# Building a nanobody against a TusA-family protein, one variant at a time

The surface at stake is a patch where one face of a helix, carrying alanine and glutamate, meets strands lined with histidine, arginine, leucine and aspartate, plus a nearby loop leucine. It is part greasy and part charged, with several acidic side chains. The target is a sulfurtransferase TusA family protein, possibly one domain of it, and the binder is a nanobody. Every structure and every verdict on binding here is computed; nothing has been measured.

Target sequence: MGEAGEGHGITHRLDVLGFNCPVPVAKTREALEELANGNVLEVLADDPETLQDMPLLIGRGPHALLEVNKEEGEIRFVIEVKA

Starting nanobody: QVQLQESGGGLVQPGGSLRLSCTASESISSMILMGWYRQISGKERELVARIRIAGDILDYSDSVKGRFTITRDNTKNTVYLQMNSLKRGDTAVYYCNARVARGIFYSDIWGQGTQVTVSS

A model of the two together, with the target as the first chain:
């Protein structure tokens, strides 16, 4: 729960800071399996490999990658769940 | 719901010091992280300092490294921001933040903010 990201209607937030490949992608996949159509997941990561791996994960499935931002060593992904 | 109460803001001369406190309504040892952000007038909220509770990992913005120190006291459910060598550019509203686990997800909780003004 918590405060949703008003710009994208974020419904759930996942913190995978401090984890290296393949853990951020694996945890994101698991989180997406718990979510319902229309949920919007924000993922925070700091492993630079996620810039390649996350779009690949999302592109292979039904979900939509709405945003990728990198600032001060943190990478923010916003994913719309389509089930 | 976790509530955060800041205190310790105020007016101080350049080169002076202040200590901010943020007390949580729940145990801070169970949180993912706690920290301080600030909003300088006309700018977006920015990280100042934070502690990731697991492992006691500290993170400071470059603009405050060497001048500010974040610490915690689990027995008082309080985190502190010791601000030394204050500059006029440190004038801002300072917000306490807690990241609280919600299952495999998290929520961010914010305090109401406390004003710090550095002026002669």
């Amino acid at each position: 729960m918590g405060e949703a990201g008003e710009g994208h209607g974020i419904t759930h937030r996942l913190d995978v800071l401090g984890f290296n490949c393949p853990v951020p992608v694996a945890k994101t996949r698991e989180a997406l399996e718990e979510l319902a159509n229309g949920n919007v997941l924000e993922v925070l990561a700091d492993d630079p490999e996620t810039l390649q791996d996350m779009p690949l994960l999302i592109g292979r499935g039904p979900h939509a990658l709405l945003e990728v931002n990198k600032e001060e060593g943190e990478i923010r992904f916003v994913i719309e769940v389509k089930a | 719901q976790v509530q955060l109460q800041e205190s310790g803001g105020g007016l101080v001369q350049p080169g002076g010091s202040l200590r901010l406190s943020c007390t949580a309504s729940e145990s801070i040892s169970s949180m993912i992280l706690m920290g301080w952000y600030r909003q300088i007038s006309g700018k977006e909220r920015e990280l100042v300092a934070r502690i990731r509770i697991a492992g006691d990992i500290l993170d400071y913005s470059d603009s405050v490294k060497g001048r500010f120190t974040i610490t915690r006291d689990n027995t008082k459910n309080t985190v502190y921001l010791q601000m030394n060598s204050l500059k006029r550019g440190d004038t801002a509203v300072y917000y306490c933040n807690a990241r609280v686990a919600r299952g495999i997800f998290y929520s961010d909780i914010w305090g109401q903010g406390t004003q710090v003004t550095v002026s002669s």

Residues are numbered sequentially along each chain, not by an antibody scheme. In the starting model, three binder arginines face target acids: Arg50 pairs with Glu74, while Arg52 and Arg99 both pair with Asp15. In the third binding loop (CDR3), Ile104, Phe105 and Tyr106 supply most of the packing. This design is the first incumbent; a variant replaces it only if predicted to bind better.

## 1. Arg99Lys with Tyr106Asp

Problem: Both mutations sit in CDR3. Arg99 packs on the target's Asp15 and forms a salt bridge with it. Tyr106 packs on Arg13, Leu14 and Asp15, pairs backbone to backbone with Arg13, and hydrogen-bonds to Glu42. What is the double mutation likely to do to binding?

Solution: Likely diminish it, by a large margin. The model finds no trustworthy placement for the variant, so no new contacts can be read. Lysine keeps the positive charge, but Asp106 swaps an aromatic ring for a negative charge near target acids, which is probably unfavorable. The pair is not separated, so blame stays shared.

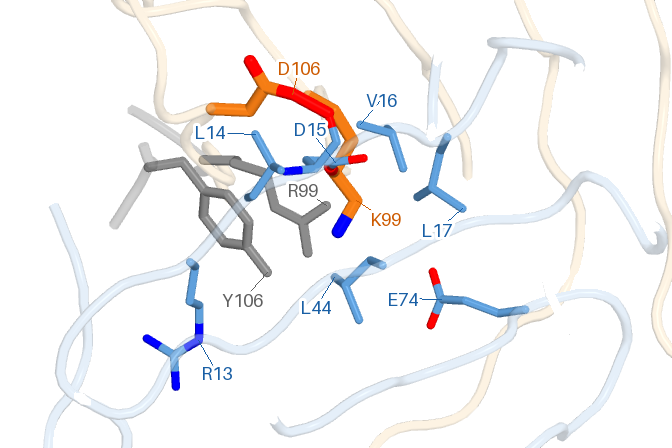
Close-up of Tyr106Asp and Arg99Lys near the target's Arg13, Leu14, Asp15 and Glu74, with the old side chains gray, the new ones orange and the target's residues blue. Each close-up shows one of several predicted models, with close polar atoms joined by dashes; some don't hold up in repeat predictions, and the text doesn't count them.

## 2. Arg50Tyr, Arg99Lys, Phe105Ile and Ser107Asn

Problem: Arg50, in CDR2, holds the salt bridge to the target's Glu74, and Arg99 the one to Asp15. Phe105 packs on His12, Arg13, Ala31, Leu35 and Leu41. Ser107 has no steady contact. Were the binder to carry all four mutations, how would it fare against the target relative to the incumbent?

Solution: Likely much worse. Again the predicted complex is too uncertain to yield contacts. Isoleucine is greasy but lacks phenylalanine's flat ring, and Tyr50 cannot form a salt bridge; either change could contribute, and the variant cannot say which matters.

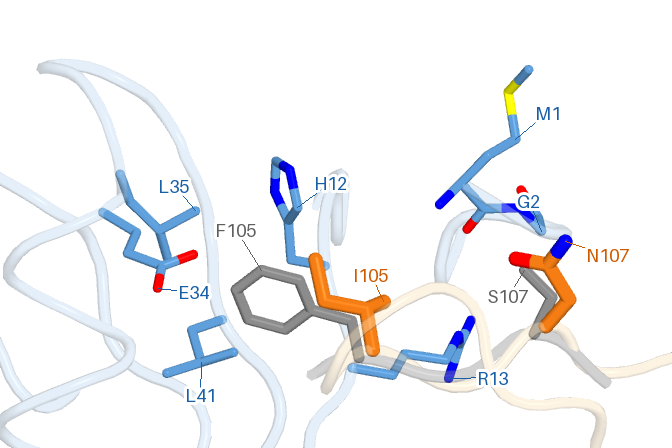
Close-up of Phe105Ile and Ser107Asn, with the variant laid onto the earlier design's pose, near the target's His12, Arg13, Glu34, Leu35 and Leu41.

## 3. Met34Ile

Problem: Met34 lies in CDR1 and makes no steady contact with the target. Should Met34Ile be avoided?

Solution: On this incumbent, yes: binding is predicted to drop. Ile34 also touches nothing steadily, yet Arg50 loses its salt bridge with Glu74, and Arg52 loses both its salt bridge with Asp15 and its packing on Leu17. The effect therefore looks indirect, perhaps a change of side-chain shape felt by the neighboring loop.

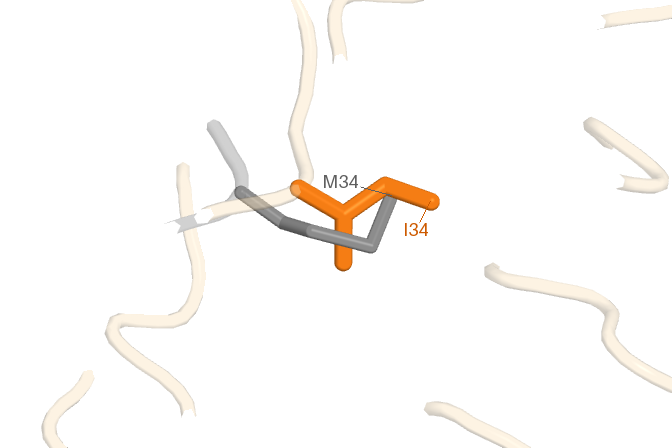
Close-up of Met34Ile, where no target residue is close enough to be drawn.

## 4. Ser29Asp, Ala54Arg, Ile57Thr and Ala101Pro

Problem: These mutations span all three loops: Ser29 in CDR1, Ala54 and Ile57 in CDR2, and Ala101 in CDR3. None of the original residues has a steady contact with the target. Is binding to the target preserved in this variant?

Solution: Preserved and improved, according to the prediction. Arg54 now packs on the target's Phe19, while the other three new residues still make no steady contact. A long arginine can reach a surface that alanine cannot, which may help, but the gain belongs to the group. All four mutations carry forward in the new incumbent.

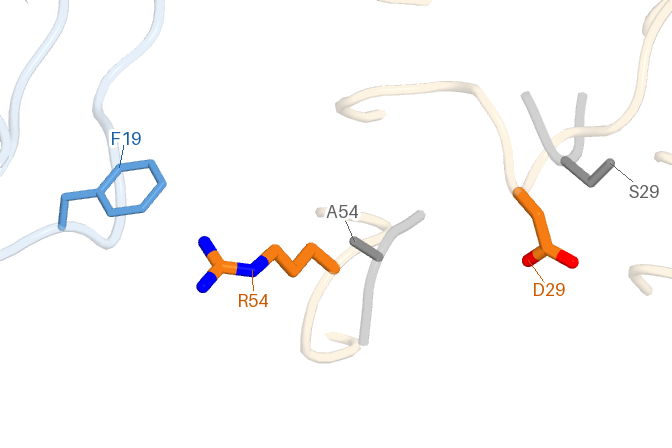
Close-up of Ala54Arg and Ser29Asp near the target's Phe19.

## 5. Arg50Tyr with Arg54His

Problem: Both positions are in CDR2. Arg50 pairs with the target's Glu74, and the newly installed Arg54 packs on Phe19. For this variant, what is the direction of any change in binding to the target?

Solution: Downward: binding is predicted to deteriorate. Neither Tyr50 nor His54 makes a steady contact, and Arg99 loses its packing on Asp15. Histidine is shorter than arginine, which may explain the lost touch on Phe19. The two mutations are not tested apart, and the incumbent stays.

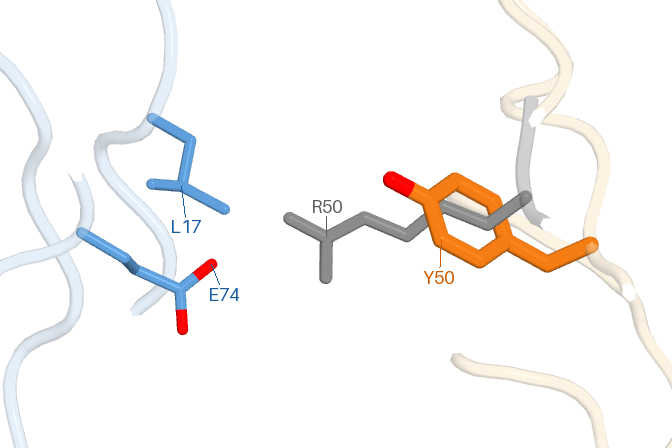
Close-up of Arg50Tyr near the target's Leu17 and Glu74.

## 6. Arg54Trp with Tyr106Thr

Problem: Arg54 packs on the target's Phe19. Tyr106 is the CDR3 residue that covers Arg13, Leu14 and Asp15, and reaches Glu42. What is this pair of mutations likely to do to binding?

Solution: Likely diminish it greatly. No dependable pose emerges, so the fate of each contact is unknown. Threonine is much smaller than tyrosine and has no ring to cover the strand, a plausible cause, though Arg54Trp may share it.

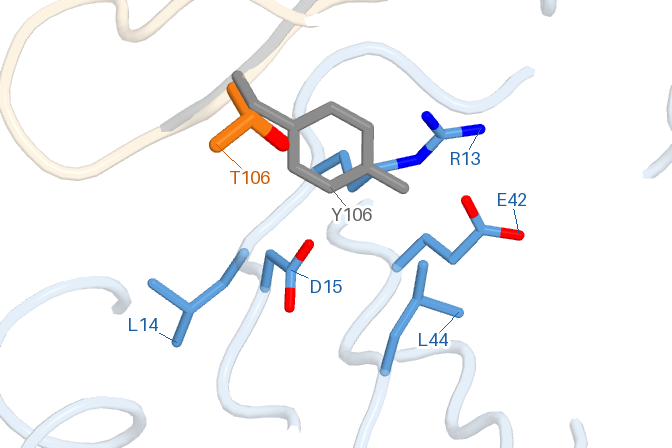
Close-up of Tyr106Thr near the target's Arg13, Leu14, Asp15, Glu42 and Leu44.

## 7. Arg50His, Arg54Asn, Phe105His and Tyr106Asn

Problem: The first two mutations alter CDR2, where Arg50 pairs with the target's Glu74 and Arg54 packs on Phe19. The other two alter CDR3, where Phe105 fills the greasy area around Ala31, Leu35 and Leu41 and Tyr106 lies along Arg13 to Asp15. Were the binder to carry them all, how would it fare relative to the incumbent?

Solution: Likely far worse. The model cannot place this variant with confidence. Histidine and asparagine are more polar than phenylalanine and tyrosine, so they probably suit the greasy parts of the patch less well. With four mutations at once, no single one can be held responsible.

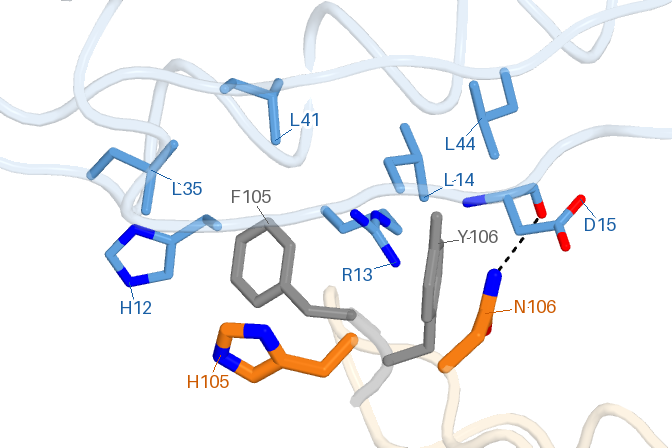
Close-up of Tyr106Asn and Phe105His near the target's His12, Arg13, Leu14, Asp15, Leu35 and Leu41.

## 8. Tyr106Gln with Asp108Leu

Problem: Tyr106 keeps its contacts with the target's Arg13, Leu14, Asp15 and Glu42 in the incumbent. Asp108, also in CDR3, touches nothing steadily. Should this combination be avoided?

Solution: Yes; predicted binding drops sharply, and the complex loses any reliable pose. Glutamine can still hydrogen-bond but has no aromatic ring, so lost packing is a reasonable suspicion. Asp108Leu also removes a charge, and its share is unknown.

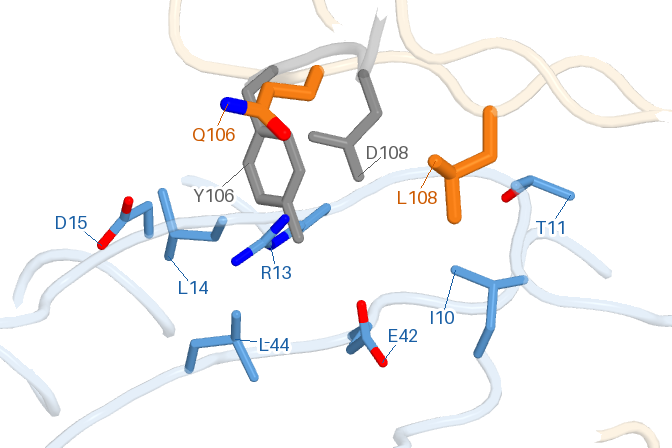
Close-up of Tyr106Gln and Asp108Leu near the target's Arg13, Leu14, Asp15, Glu42 and Leu44.

## 9. Leu33Lys, Arg52Ile, Ile104Leu and Phe105Ser

Problem: Leu33, in CDR1, only grazes the target's Asp15. Arg52, in CDR2, forms a salt bridge with Asp15 and packs on Leu17. In CDR3, Ile104 packs on Ala31 and Glu34, and Phe105 on His12, Arg13, Ala31, Leu35 and Leu41. Is binding to the target preserved in this variant?

Solution: No, it is predicted to be strongly reduced, with no pose firm enough to interpret. Arg52Ile removes a charge that faces Asp15, and Phe105Ser removes a large greasy ring. Both are likely costs, but the variant does not divide them.

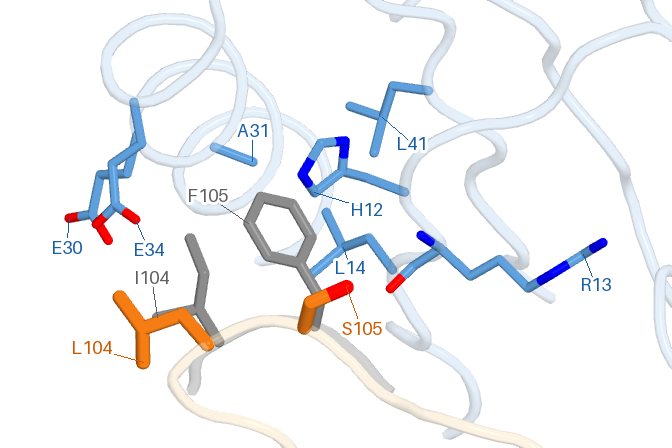
Close-up of Phe105Ser and Ile104Leu, with the variant laid onto the earlier design's pose, near the target's His12, Arg13, Glu30, Ala31, Glu34 and Leu41.

## 10. Arg52Ile with Tyr106Phe

Problem: Arg52 pairs with the target's Asp15 and packs on Leu17. Tyr106 hydrogen-bonds to Glu42 and packs on Arg13, Leu14 and Asp15; phenylalanine keeps the ring but drops the hydroxyl. Which way does any change in binding to the target go?

Solution: Downward, with a large predicted loss and no credible pose. Isoleucine cannot pair with an acid, so the missing charge is a likely contributor. Whether the lost hydroxyl matters cannot be told from this pair.

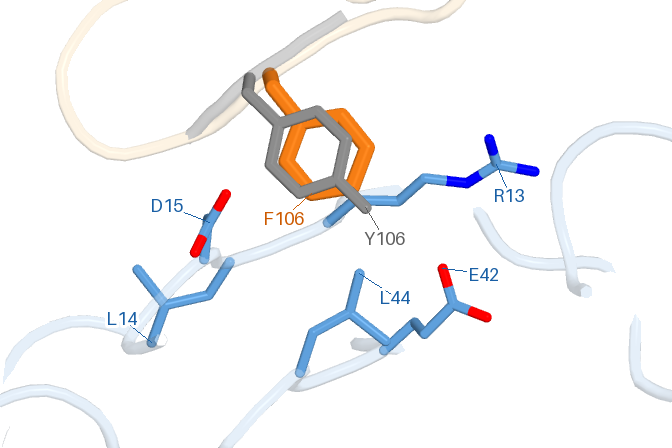
Close-up of Tyr106Phe near the target's Arg13, Leu14, Asp15, Glu42 and Leu44.

## 11. Arg52His

Problem: This mutation stands alone. Arg52 forms the CDR2 salt bridge with the target's Asp15 and rests against Leu17. What is Arg52His likely to do to binding?

Solution: Likely diminish it, and severely. The variant has no confidently predicted pose. Histidine is shorter than arginine and mostly uncharged at neutral pH, so it is probably a poor substitute opposite Asp15. Here the loss does belong to one mutation.

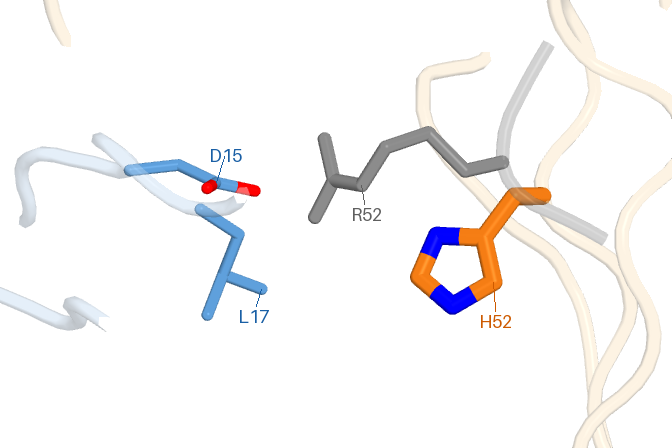
Close-up of Arg52His near the target's Asp15 and Leu17.

## 12. Arg99Asn

Problem: Arg99 is the CDR3 arginine that both packs on the target's Asp15 and forms a salt bridge with it. Were the binder to carry Arg99Asn alone, how would it fare relative to the incumbent?

Solution: Likely far worse, with the binder's placement no longer dependable. Asparagine is polar but neutral and shorter, so the probable cost is the charge pairing with Asp15. Arg52 alone does not appear to make up for it.

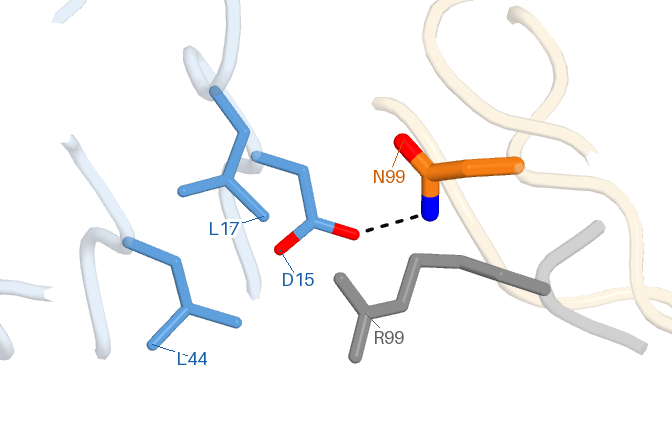
Close-up of Arg99Asn near the target's Asp15, Leu17 and Leu44.

## 13. Arg52Tyr

Problem: Arg52 returns as a single mutation, this time to a large aromatic residue. The arginine's partners are still the target's Asp15 and Leu17. Should Arg52Tyr be avoided?

Solution: Yes; a large drop in binding is predicted, again without a usable pose. Tyrosine offers bulk and a hydroxyl but no positive charge, which suggests that size alone does not satisfy this spot.

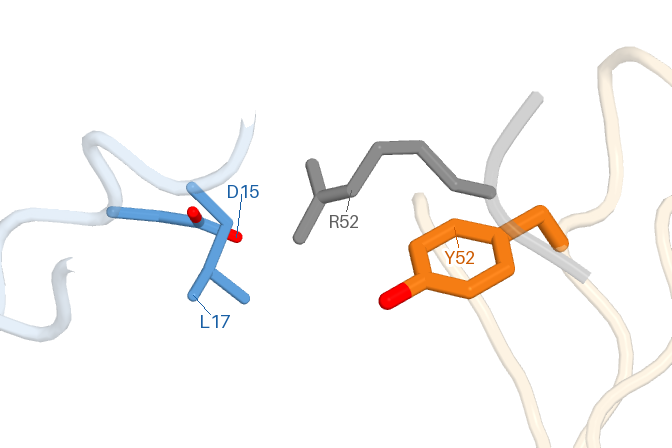
Close-up of Arg52Tyr near the target's Asp15 and Leu17.

## 14. Met34Ile with Ser107Thr

Problem: Met34Ile comes back, now on the incumbent that carries Arg54 and its companions, and joined by Ser107Thr in CDR3. Neither original residue has a steady contact with the target. Is binding to the target preserved in this variant?

Solution: Preserved and improved, by prediction. Ile34 and Thr107 make no steady contacts either, so the contacts do not explain the gain. Met34Ile alone is predicted to hurt the starting design, but both the background and the partner differ here, so neither mutation earns separate credit. Both carry forward.

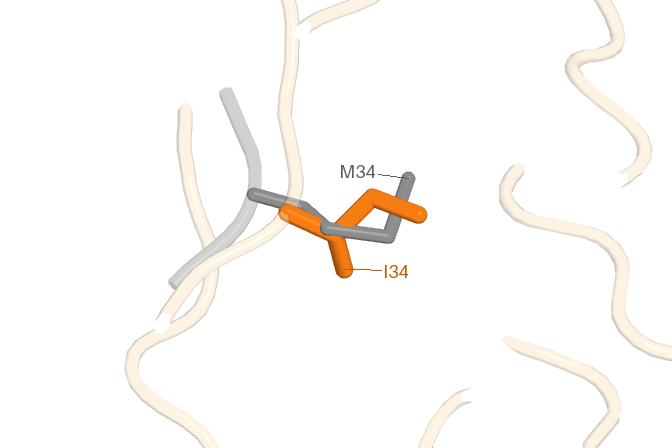
Close-up of Met34Ile, where no target residue is close enough to be drawn.

## 15. Arg50Ser

Problem: In the incumbent, Arg50 forms a salt bridge with the target's Glu74. Serine is small and neutral. For Arg50Ser, what is the direction of any change in binding to the target?

Solution: Upward: binding is predicted to improve. Ser50 has no steady contact, so the salt bridge is gone. Elsewhere, the side chain of Arg54 gains a hydrogen bond to the backbone of Gly18, Ile104 shifts its packing from Glu34 to Glu30, and Tyr106 loses its hydrogen bond to Glu42. The new Arg54 bond may help offset the losses, but the contacts do not fully account for the gain. Ser50 joins the incumbent.

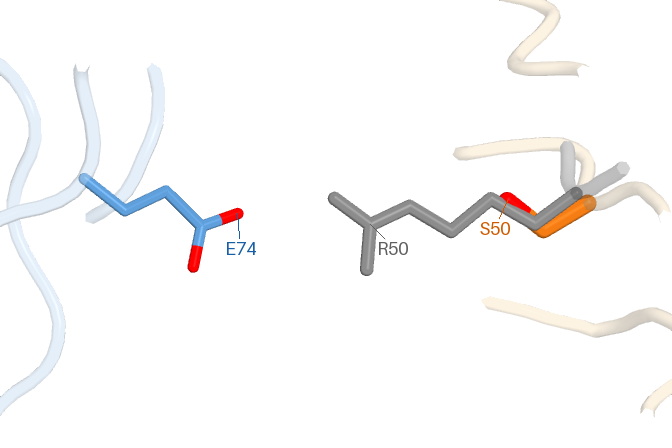
Close-up of Arg50Ser near the target's Glu74.

## 16. Met31Phe with Arg54Ala

Problem: Met31, in CDR1, has no steady contact. Arg54 now packs on the target's Phe19 and hydrogen-bonds to the backbone of Gly18; alanine would undo the earlier change there. What is this pair likely to do to binding?

Solution: Likely diminish it. Neither Phe31 nor Ala54 makes a steady contact. Ile104 regains packing on Glu34, but Arg99 loses its packing on Asp15. Alanine is too short to replace arginine's contacts, a likely part of the loss, though Met31Phe is not ruled out. The incumbent stands.

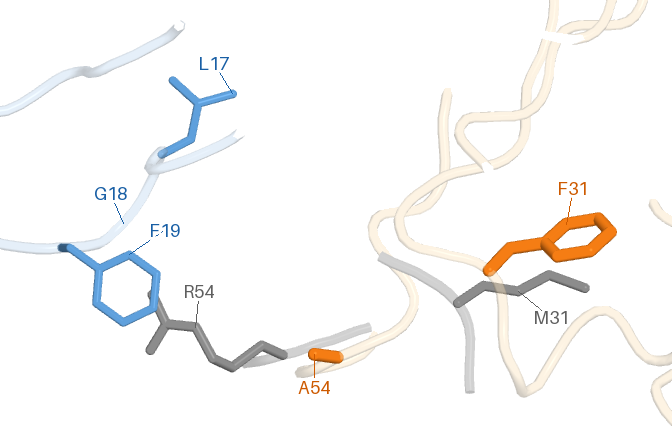
Close-up of Arg54Ala and Met31Phe near the target's Leu17, Gly18 and Phe19.

## The resulting design

The overall best is the Arg50Ser variant, which also carries Ser29Asp, Met34Ile, Ala54Arg, Ile57Thr, Ala101Pro and Ser107Thr. It is predicted to bind far better than the starting design, and its modelled interface is confident.

Final nanobody: QVQLQESGGGLVQPGGSLRLSCTASESIDSMILIGWYRQISGKERELVASIRIRGDTLDYSDSVKGRFTITRDNTKNTVYLQMNSLKRGDTAVYYCNARVPRGIFYTDIWGQGTQVTVSS

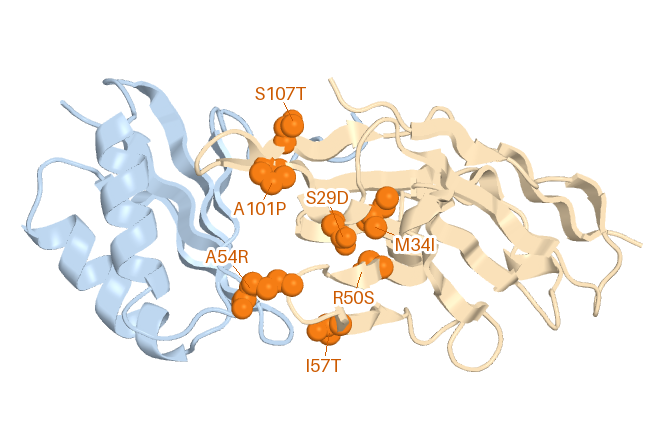
The whole final complex, with the target pale blue, the binder pale orange and the side chains that differ from the start shown as orange spheres.

## What this target wants from a binder

The predictions favor positive charge opposite the target's Asp15. Binder positions 52 and 99 each need an arginine: histidine or tyrosine at 52, and asparagine at 99, are each predicted to be very damaging on their own. Lysine at 99 appears only in company, so it remains doubtful rather than excluded.

They also favor a greasy and aromatic CDR3 tip. Phe105 sits among His12, Arg13, Ala31, Glu34, Leu35 and Leu41, and Tyr106 lies along Arg13, Leu14 and Asp15. Every replacement tried at either position goes with a large predicted loss, but always alongside other mutations, so keeping both is the cautious choice rather than a proven need. Ile104 adds packing on Lys27, Glu30 and Ala31; its one replacement, leucine, is likewise untested alone.

At position 54, a long, positively charged arginine that reaches Gly18 and Phe19 looks favorable. It arrives within a winning group, and its replacements all come in losing ones.

Not every salt bridge is worth keeping: at position 50, small, neutral serine is predicted to beat the arginine that pairs with Glu74. Position 34 makes no contact, yet isoleucine there seems to depend on its surroundings, so such positions are best judged in the current design. Above all, the predictions advise against removing the arginines that face Asp15, and against trading the CDR3 rings for small or polar side chains.